The target was an MmcQ/YjbR family DNA-binding protein from Alphaproteobacteria. Its site was a largely helical surface on which nonpolar side chains lay among acidic ones, and the binder was a nanobody of 119 residues.

Target sequence: MTLDDYNGFCASLPATNHVVQWGGAHVWKVGTKVFAIGGWDQGRQLFVTFKCSDIAYDVLKEQPGLRPAPYLASRGMKWIQRQTSQSMDDGALEDYLRESHRLVALKLTKQARKELGLGAS

Starting nanobody: EVQLVESGGGLVQAGGSLRLFCAASGFTVSFNELAWLRQAPGKRREWVALISVQGNTFYAKSVKDRFTISRDNAKNTVSLQMNSLKPEDTAIYFCAKDDIDPETREISWGQGTQVTVSS

Modelled complex:
């Protein structure tokens, strides 16, 4: 997944916005809340970090090419970083980015979700 | 209320096969991420397989290429096909669903079904 593919996909999701922060990471939010972090760690391949369910976290963190998100795991946050496509290809990554967006959007207030045009999904 | 009921366990010889079933009620399996986990006597509970909402599947290294997770949306069930069974696969097997609210993060699972693999 290229940076343009990542940004294009995240932009296609409802009520999203984009900032570059944390040393050049491409951060995507739904409303005020982060659902995706795109960056590089010593390589040319884009590392993509996303929120997942507790079940998915426990399984995915042990898959080749996936790991607990750096810095977030030490804070007890259950986010996964995809480093390579070995276990999760780009299509599956897009599916998990959509799930991350959904999970994070549920943490917004009901009023904020209505104002952003989001449903309970 | 959310309920998960596992079945299909039993005694089987090494090299044999079993198919486990998880009947779900109170939610729709097609809209949920579901997993199988297992617990052997004296050991920690370990995750075995995951199926995502979109149908992506992931497996523990110890069972990859031997086990297959799938779901039947019409029957509202999740299953685990277990082939080439080994004595170390002996465990109670649970199917599990995560809570939709990440703040509460409560996992729902059933009572489990015993799988015993004899050498």
């Amino acid at each position: 997944m290229t940076l343009d593919d990542y940004n294009g996909f995240c932009a296609s999701l409802p009520a999203t916005n984009h900032v570059v922060q944390w040393g050049g990471a491409h951060v995507w939010k739904v409303g005020t809340k982060v659902f995706a972090i795109g960056g590089w760690d010593q390589g040319r391949q884009l590392f993509v970090t996303f929120k997942c369910s507790d079940i998915a976290y426990d399984v995915l963190k042990e898959q080749p090419g996936l790991r607990p998100a750096p810095y977030l795991a030490s804070r007890g946050m259950k986010w996964i970083q995809r480093q390579t496509s070995q276990s999760m290809d780009d299509g599956a990554l897009e599916d998990y980015l959509r799930e991350s967006h959904r999970l994070v959007a549920l943490k917004l207030t009901k009023q904020a979700r209505k104002e952003l045009g989001l449903g309970a999904s | 209320e959310v309920q998960l009921v596992e079945s299909g366990g039993g005694l089987v010889q090494a090299g044999g096969s079993l198919r486990l079933f998880c009947a779900a009620s109170g939610f729709t399996v097609s809209f949920n991420e579901l997993a199988w986990l297992r617990q052997a006597p004296g050991k920690r509970r370990e995750w075995v397989a995951l199926i995502s909402v979109q149908g992506n599947t992931f497996y523990a290294k110890s069972v990859k290429d031997r086990f297959t997770i799938s779901r039947d949306n019409a029957k509202n069930t999740v299953s685990l096909q277990m082939n080439s069974l080994k004595p170390e696969d002996t465990a109670i097997y649970f199917c599990a669903k995560d809570d939709i609210d990440p703040e509460t993060r409560e996992i729902s699972w059933g009572q489990g079904t015993q799988v015993t693999v004899s050498s």

All structures were predicted, and every effect came from comparing modelled interfaces, with nothing measured. Numbering ran sequentially along each chain and followed no antibody scheme.

At the start, the nanobody's framework residue Trp47 and CDR2 residues Leu50 and Phe58 covered a patch that included target Ile55, Val59, Leu60 and Tyr96. CDR3 met target Ser53 to Ile55, while the tip of CDR2 reached target Ala92 and Asp95. Each variant carried swaps in the parent, meaning the best nanobody up to that point.

Leu50→Phe changed a CDR2 residue that rested against target Ala56, Val59 and Leu60. The variant was a poorer predicted binder. The ring reached target Ile55 in place of Leu60, and the nanobody's Trp47 lost both its contact with Ile55 and its hydrogen bond to target Asp58. The extra bulk probably unsettled the neighbouring tryptophan.

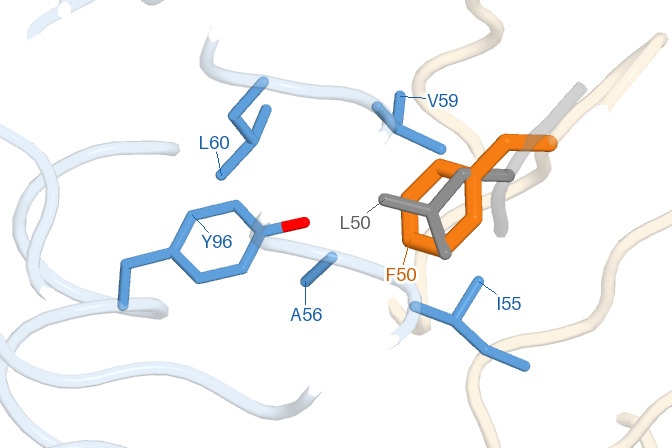
Leu50→Phe, with the old side chain in gray, the new one in orange, and target Ile55, Ala56, Val59, Leu60 and Tyr96 in blue. Each close-up shows one of several predicted models, with close polar atoms joined by dashes; the text goes by what most predictions agree on, which may be fewer bonds.

Asp98→Glu lengthened a CDR3 acid that touched target Ser53 and Ile55 and hydrogen-bonded to the backbone of Asp54 and Ile55. Predicted affinity increased, and this variant became the parent. Glutamate kept those bonds and also packed against target Asp54, although the nanobody's Glu33 lost a hydrogen bond to target Tyr96. Backbone NH groups at the start of a helix are good partners for a carboxylate, and the longer chain may have reached them more comfortably, despite the like charge on Asp54.

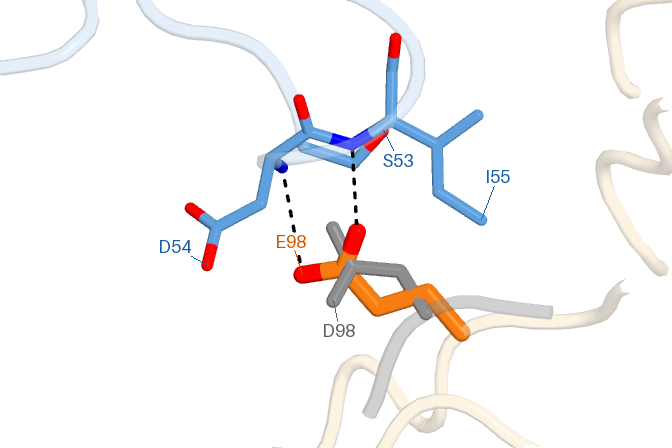
Asp98→Glu beside target Ser53, Asp54 and Ile55.

Leu50→Val shortened the leucine, which in this parent touched target Ala56 and Val59. The result was a large predicted loss. Valine kept target Val59 and met Ile55 but no longer reached Ala56. A short, β-branched side chain probably filled this part of the patch poorly, although it was still nonpolar.

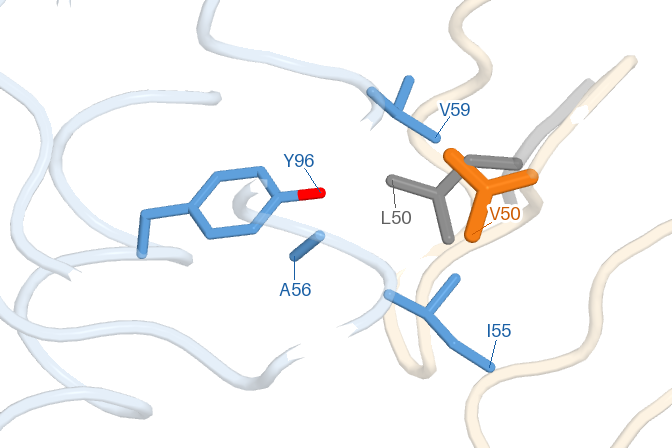
Leu50→Val among target Ile55, Ala56, Val59 and Tyr96.

Leu50→Tyr put a phenol in place of the same contact with target Ala56 and Val59. Predicted binding was about unchanged, and the parent was retained. Tyrosine covered target Ile55, Ala56 and Val59 and hydrogen-bonded to Tyr96. The nanobody's Trp47 left target Ile55 and Asp58 and formed a hydrogen bond to Glu62. The new polar contacts may have offset the cost of accommodating a ring.

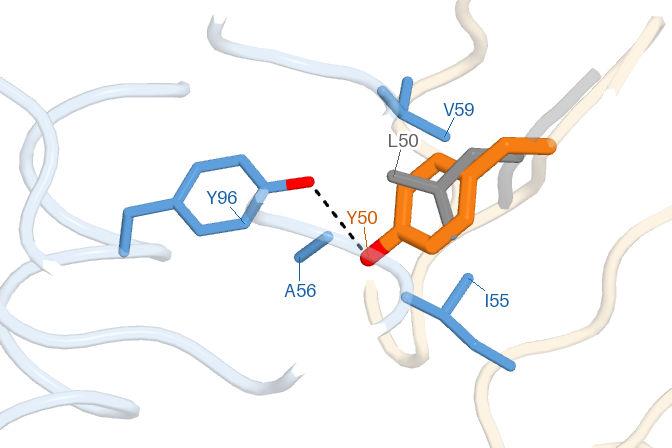
Leu50→Tyr with target Ile55, Ala56, Val59 and Tyr96.

Leu50→Phe, now in the Glu98 parent, again replaced the leucine lying on target Ala56 and Val59. It was predicted to impair binding severely. The ring touched the same nonpolar residues as tyrosine had, and the nanobody's Trp47 again lost target Ile55, while its Phe58 lost target Met88. Without a hydroxyl, phenylalanine seemed to disturb its neighbours with less to offer in return.

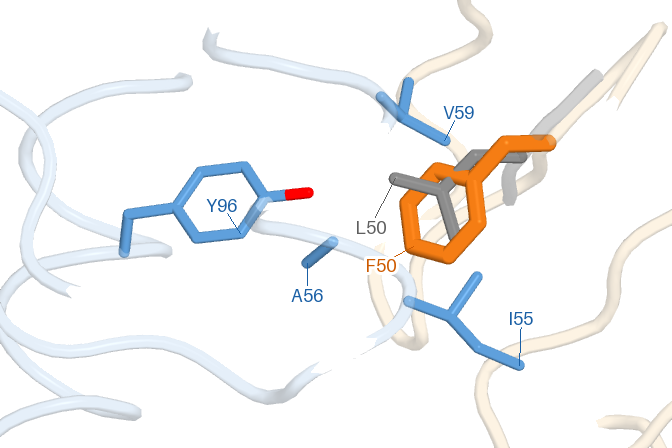
Leu50→Phe set against target Ile55, Ala56, Val59 and Tyr96.

Gln54→Arg + Glu98→Asp altered two loops. The glutamine had touched target Asp95 and hydrogen-bonded to Glu99, and the glutamate had held the target backbone at Asp54 and Ile55. Predicted affinity decreased. Arginine formed a salt bridge with target Asp95 but also lay against the like-charged target Arg98, and aspartate gave up the packing on Asp54. Undoing the earlier swap could have explained the loss, so the arginine's own effect remained uncertain.

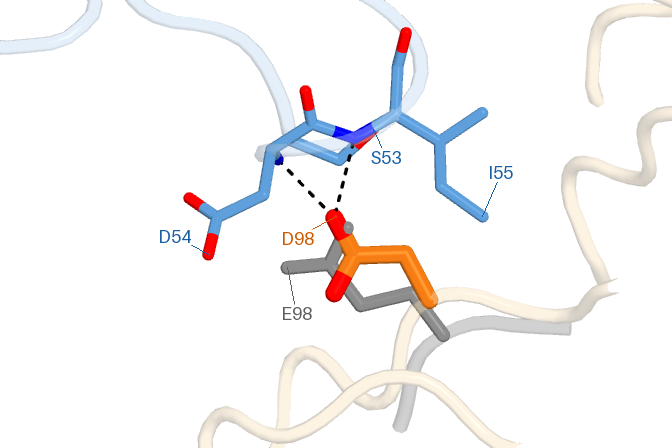
Glu98→Asp next to target Ser53, Asp54 and Ile55.

Tyr59→Ile + Glu98→Tyr replaced a residue whose backbone hydrogen-bonded to target Gln63, along with the glutamate bound at target Asp54 and Ile55. This was a much poorer predicted binder. The isoleucine only grazed Gln63. The new tyrosine lay on target Ser53 to Ile55 without the backbone bonds, and the nanobody's Trp47 lost its bond to target Asp58. Missing hydrogen bonds were a plausible cause, though the swaps could not be separated.

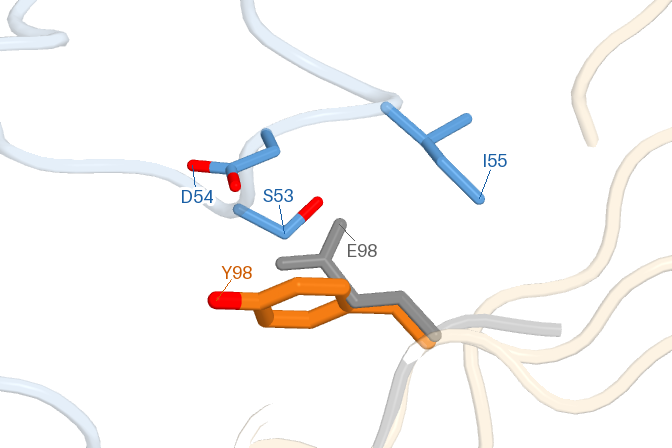
Glu98→Tyr alongside target Ser53, Asp54 and Ile55.

Glu33→Leu + Leu50→Arg changed a CDR1 residue hydrogen-bonded to target Ser53 and the leucine on target Ala56 and Val59. Predicted affinity fell steeply. The nanobody could not be placed reliably, so no new contacts could be read. Burying a charge in the nonpolar patch would probably be costly, and removing a polar partner may have added to that cost.

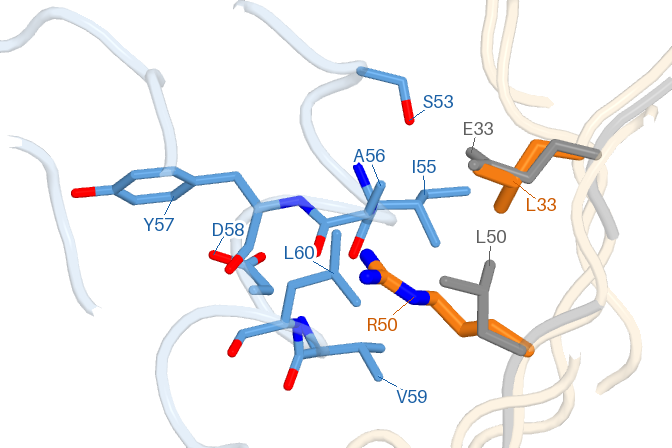
Glu33→Leu + Leu50→Arg laid onto the parent's pose, near target Ser53, Ile55, Ala56, Val59 and Leu60.

Asn56→Met + Ala96→Ile replaced an asparagine that touched target Ala92 and hydrogen-bonded to Asp95, and an alanine that scarcely reached target Ile55. A large predicted loss followed. Methionine kept the Ala92 contact without the bond, isoleucine packed against Ile55, and the nanobody's Phe58 lost target Met88. Either the uncompensated loss of contact with Asp95 or crowding near Ile55 might have been responsible.

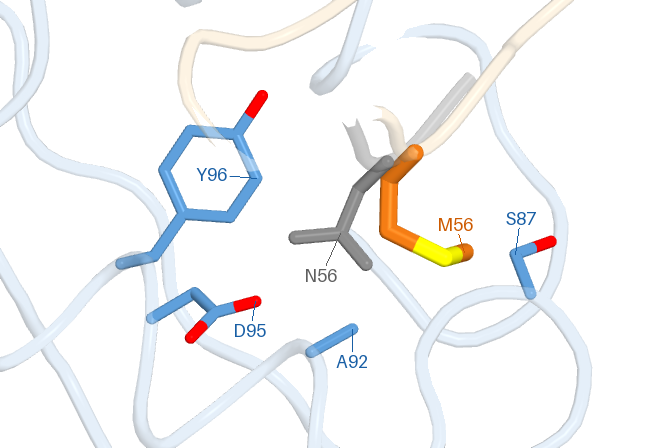
Asn56→Met with target Ser87, Ala92, Asp95 and Tyr96.

Glu98→Phe + Ile100→Val changed the glutamate at target Ser53 to Ile55 and a CDR3 isoleucine that lay on target Leu103 and Leu106. The pair was predicted to impair binding greatly. Phenylalanine preserved the packing but could not accept the backbone hydrogen bonds. Valine left both leucines, though a backbone hydrogen bond linked it to target Arg102. Both swaps removed contacts, and either could have contributed.

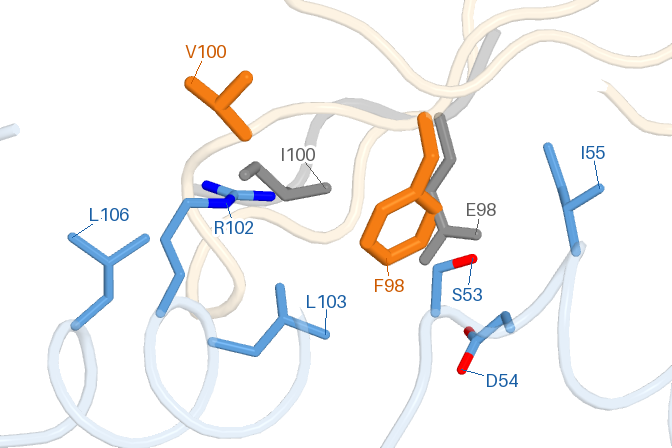
Glu98→Phe + Ile100→Val with target Ser53, Asp54, Ile55, Arg102, Leu103 and Leu106.

Ile100→Tyr on its own enlarged the residue resting on target Leu103 and Leu106. Predicted affinity decreased. The ring kept Leu103 and reached target Ser53 but lost Leu106, suggesting that a branched aliphatic chain fitted the pair of leucines better than a flat ring did.

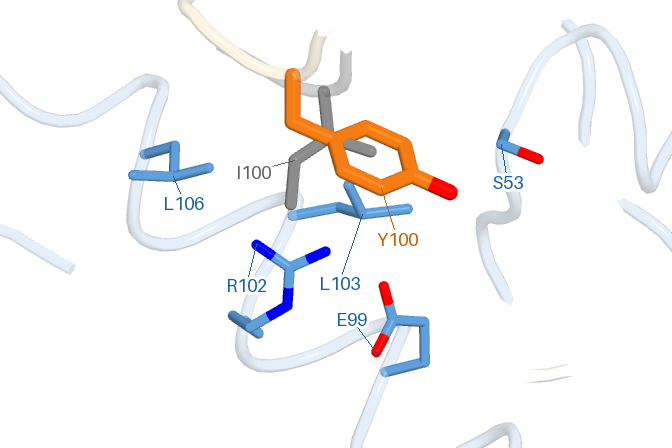
Ile100→Tyr near target Ser53, Glu99, Arg102, Leu103 and Leu106.

Val53→Phe + Ile107→Trp introduced aromatic groups where valine had touched target Glu99 and isoleucine had touched target Ile55. The variant was a far poorer predicted binder. Phenylalanine found no lasting partner. The new tryptophan covered target Asp54 and Ile55, while the nanobody's Trp47 lost Ile55 and its bond to target Asp58. The two tryptophans may have competed for room, although the lost Glu99 contact could also have mattered.

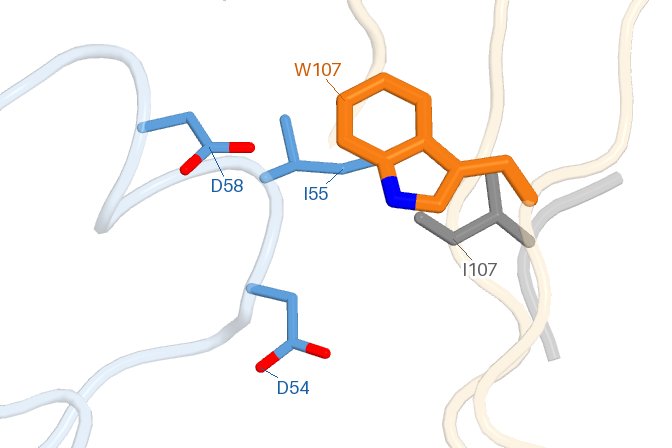
Ile107→Trp beside target Asp54, Ile55 and Asp58.

Phe58→Glu + Glu98→Arg replaced a ring nestled among target Leu60, Gln63, Met88 and Tyr96 and reversed the charge held at the backbone of target Asp54 and Ile55. The predicted loss was large, and the model settled on no trustworthy arrangement. An acid would probably fare badly in the ring's mostly nonpolar surroundings. Arginine, though opposite in charge to Asp54, could not be expected to accept hydrogen bonds as glutamate had.

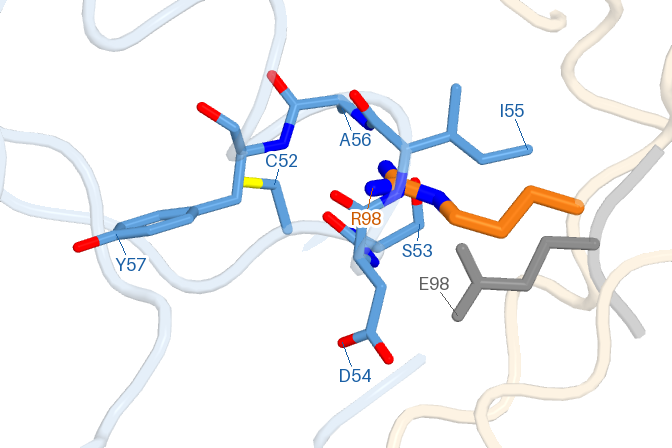
Glu98→Arg superimposed on the parent's pose, with target residues Cys52 through Tyr57.

Asn56→Tyr + Asp99→Asn changed the asparagine that touched target Ala92 and bonded to Asp95, together with a CDR3 aspartate that had no persistent contact. The pair was predicted to improve binding, and both swaps passed into the parent. Tyrosine spread over target Gly91, Ala92 and Asp95, while the new Asn99 remained unengaged. In the nanobody, Ser52 gained a hydrogen bond to target Asp95, Glu33 regained its bond to target Tyr96, and Leu50 again reached target Leu60. Small helix residues leave a flat surface that suits a ring, making tyrosine a plausible source of the gain. Removing a negative charge near an acidic site may also have helped.

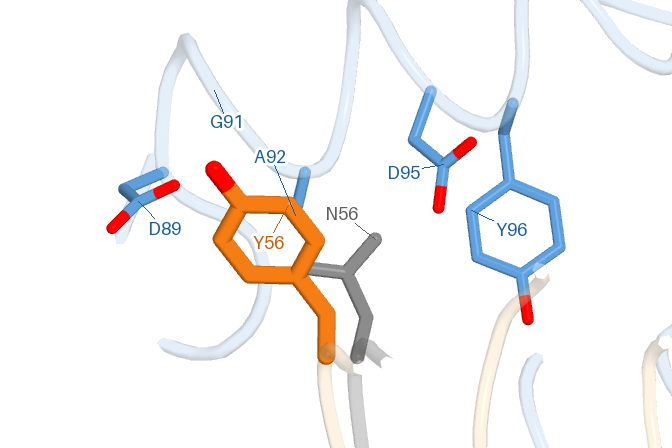
Asn56→Tyr with target Asp89, Gly91, Ala92, Asp95 and Tyr96.

Glu98→Leu exchanged the acid that lay along target Ser53 to Ile55, bonded to the backbone there, for a hydrocarbon of similar size. It was a poorer predicted binder. Leucine touched only Ile55. The nanobody's Glu33 also lost its bond to target Ser53, and its Trp47 lost the one to target Asp58. Because this swap came alone, it supported the view that the carboxylate mattered beyond filling space.

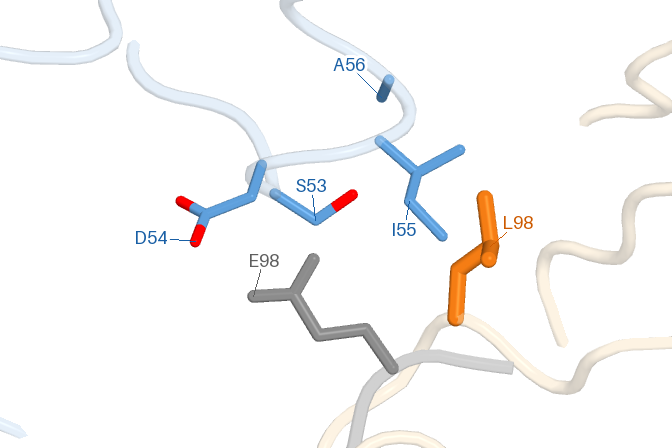
Glu98→Leu near target Ser53, Asp54, Ile55 and Ala56.

Thr28→Ser removed a methyl group from a CDR1 residue with no stable target contact. Predicted affinity stayed about the same, and threonine was kept. Serine was equally uninvolved, as would be expected for a position outside the interface.

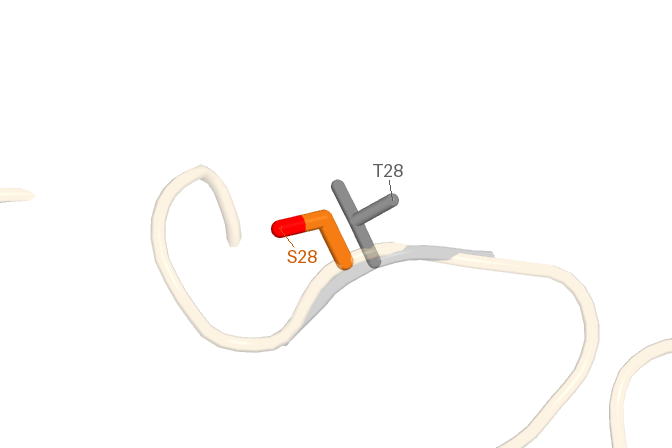
Thr28→Ser, with no target residue close enough to be drawn.

Leu50→Glu + Gly55→Ser changed the leucine on target Ala56, Val59 and Leu60 and a glycine that just brushed target Asp95. Predicted affinity dropped sharply, and the modelled placement was too uncertain to assign contacts. A carboxylate probably suited the nonpolar patch poorly, though losing glycine might also have strained the CDR2 turn.

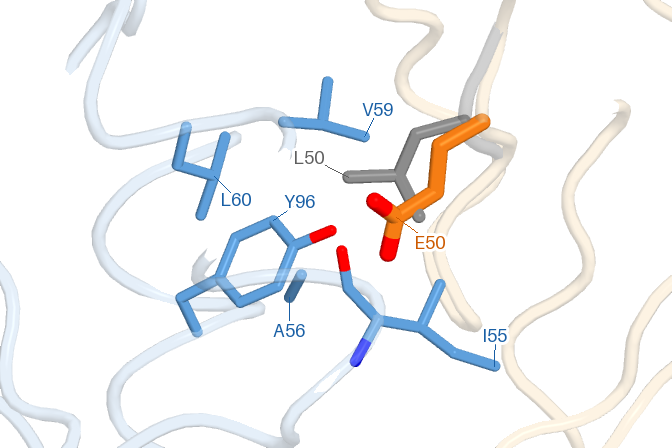
Leu50→Glu overlaid on the parent's pose, among target Ile55, Ala56, Val59, Leu60 and Tyr96.

Asp101→Thr neutralized a CDR3 residue that made no consistent contact with the target. It gave a predicted gain and was carried forward. Threonine only skimmed target Leu106, and the nanobody's Ile100 added a contact with target Ser53. These small changes did not clearly explain the result, which might have reflected the loop's shape or its reduced negative charge.

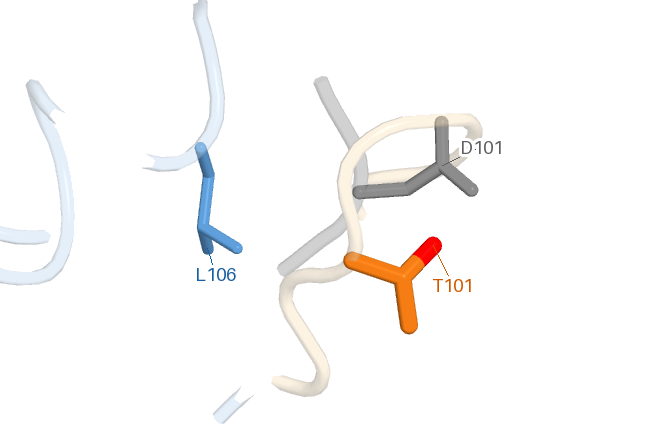
Asp101→Thr beside target Leu106.

The best design overall carried Asn56→Tyr + Asp98→Glu + Asp99→Asn + Asp101→Thr. It was a far better predicted binder than the starting nanobody, and its interface was modelled with confidence. Its CDR3 also placed Pro102 on target Leu106 and joined Arg105 to target Asp54 in a salt bridge.

Final nanobody: EVQLVESGGGLVQAGGSLRLFCAASGFTVSFNELAWLRQAPGKRREWVALISVQGYTFYAKSVKDRFTISRDNAKNTVSLQMNSLKPEDTAIYFCAKENITPETREISWGQGTQVTVSS

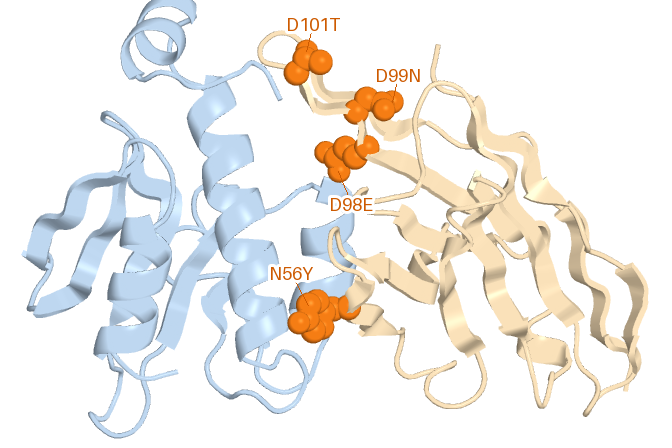
The whole final complex, with the target in pale blue, the nanobody in pale orange and the side chains that differ from the start as orange spheres.

The predictions favored a closely fitted nonpolar centre, with nanobody Trp47, Leu50, Phe58 and Ile107 covering the target patch around Ile55, Val59, Leu60 and Tyr96. Leucine suited position 50, and among the replacements only tyrosine, with its added hydrogen bond, matched it. On one flank, they favored a carboxylate at nanobody position 98, preferably glutamate, to bond with the backbone of target Asp54 and Ile55, and isoleucine at 100 against target Leu103. On the other, the best design laid Tyr56 over target Gly91 and Ala92, with its Ser52 and Glu33 hydrogen-bonded to target Asp95 and Tyr96 respectively. Threonine was preferred to aspartate at nanobody position 101, whereas Tyr56 and Asn99 were supported only as a pair.

The predictions argued against valine or phenylalanine at nanobody position 50, removing the acid at 98, and tyrosine at 100. On the less direct evidence of paired swaps, they also disfavored charges at 50 or 58 and added bulk around target Ile55.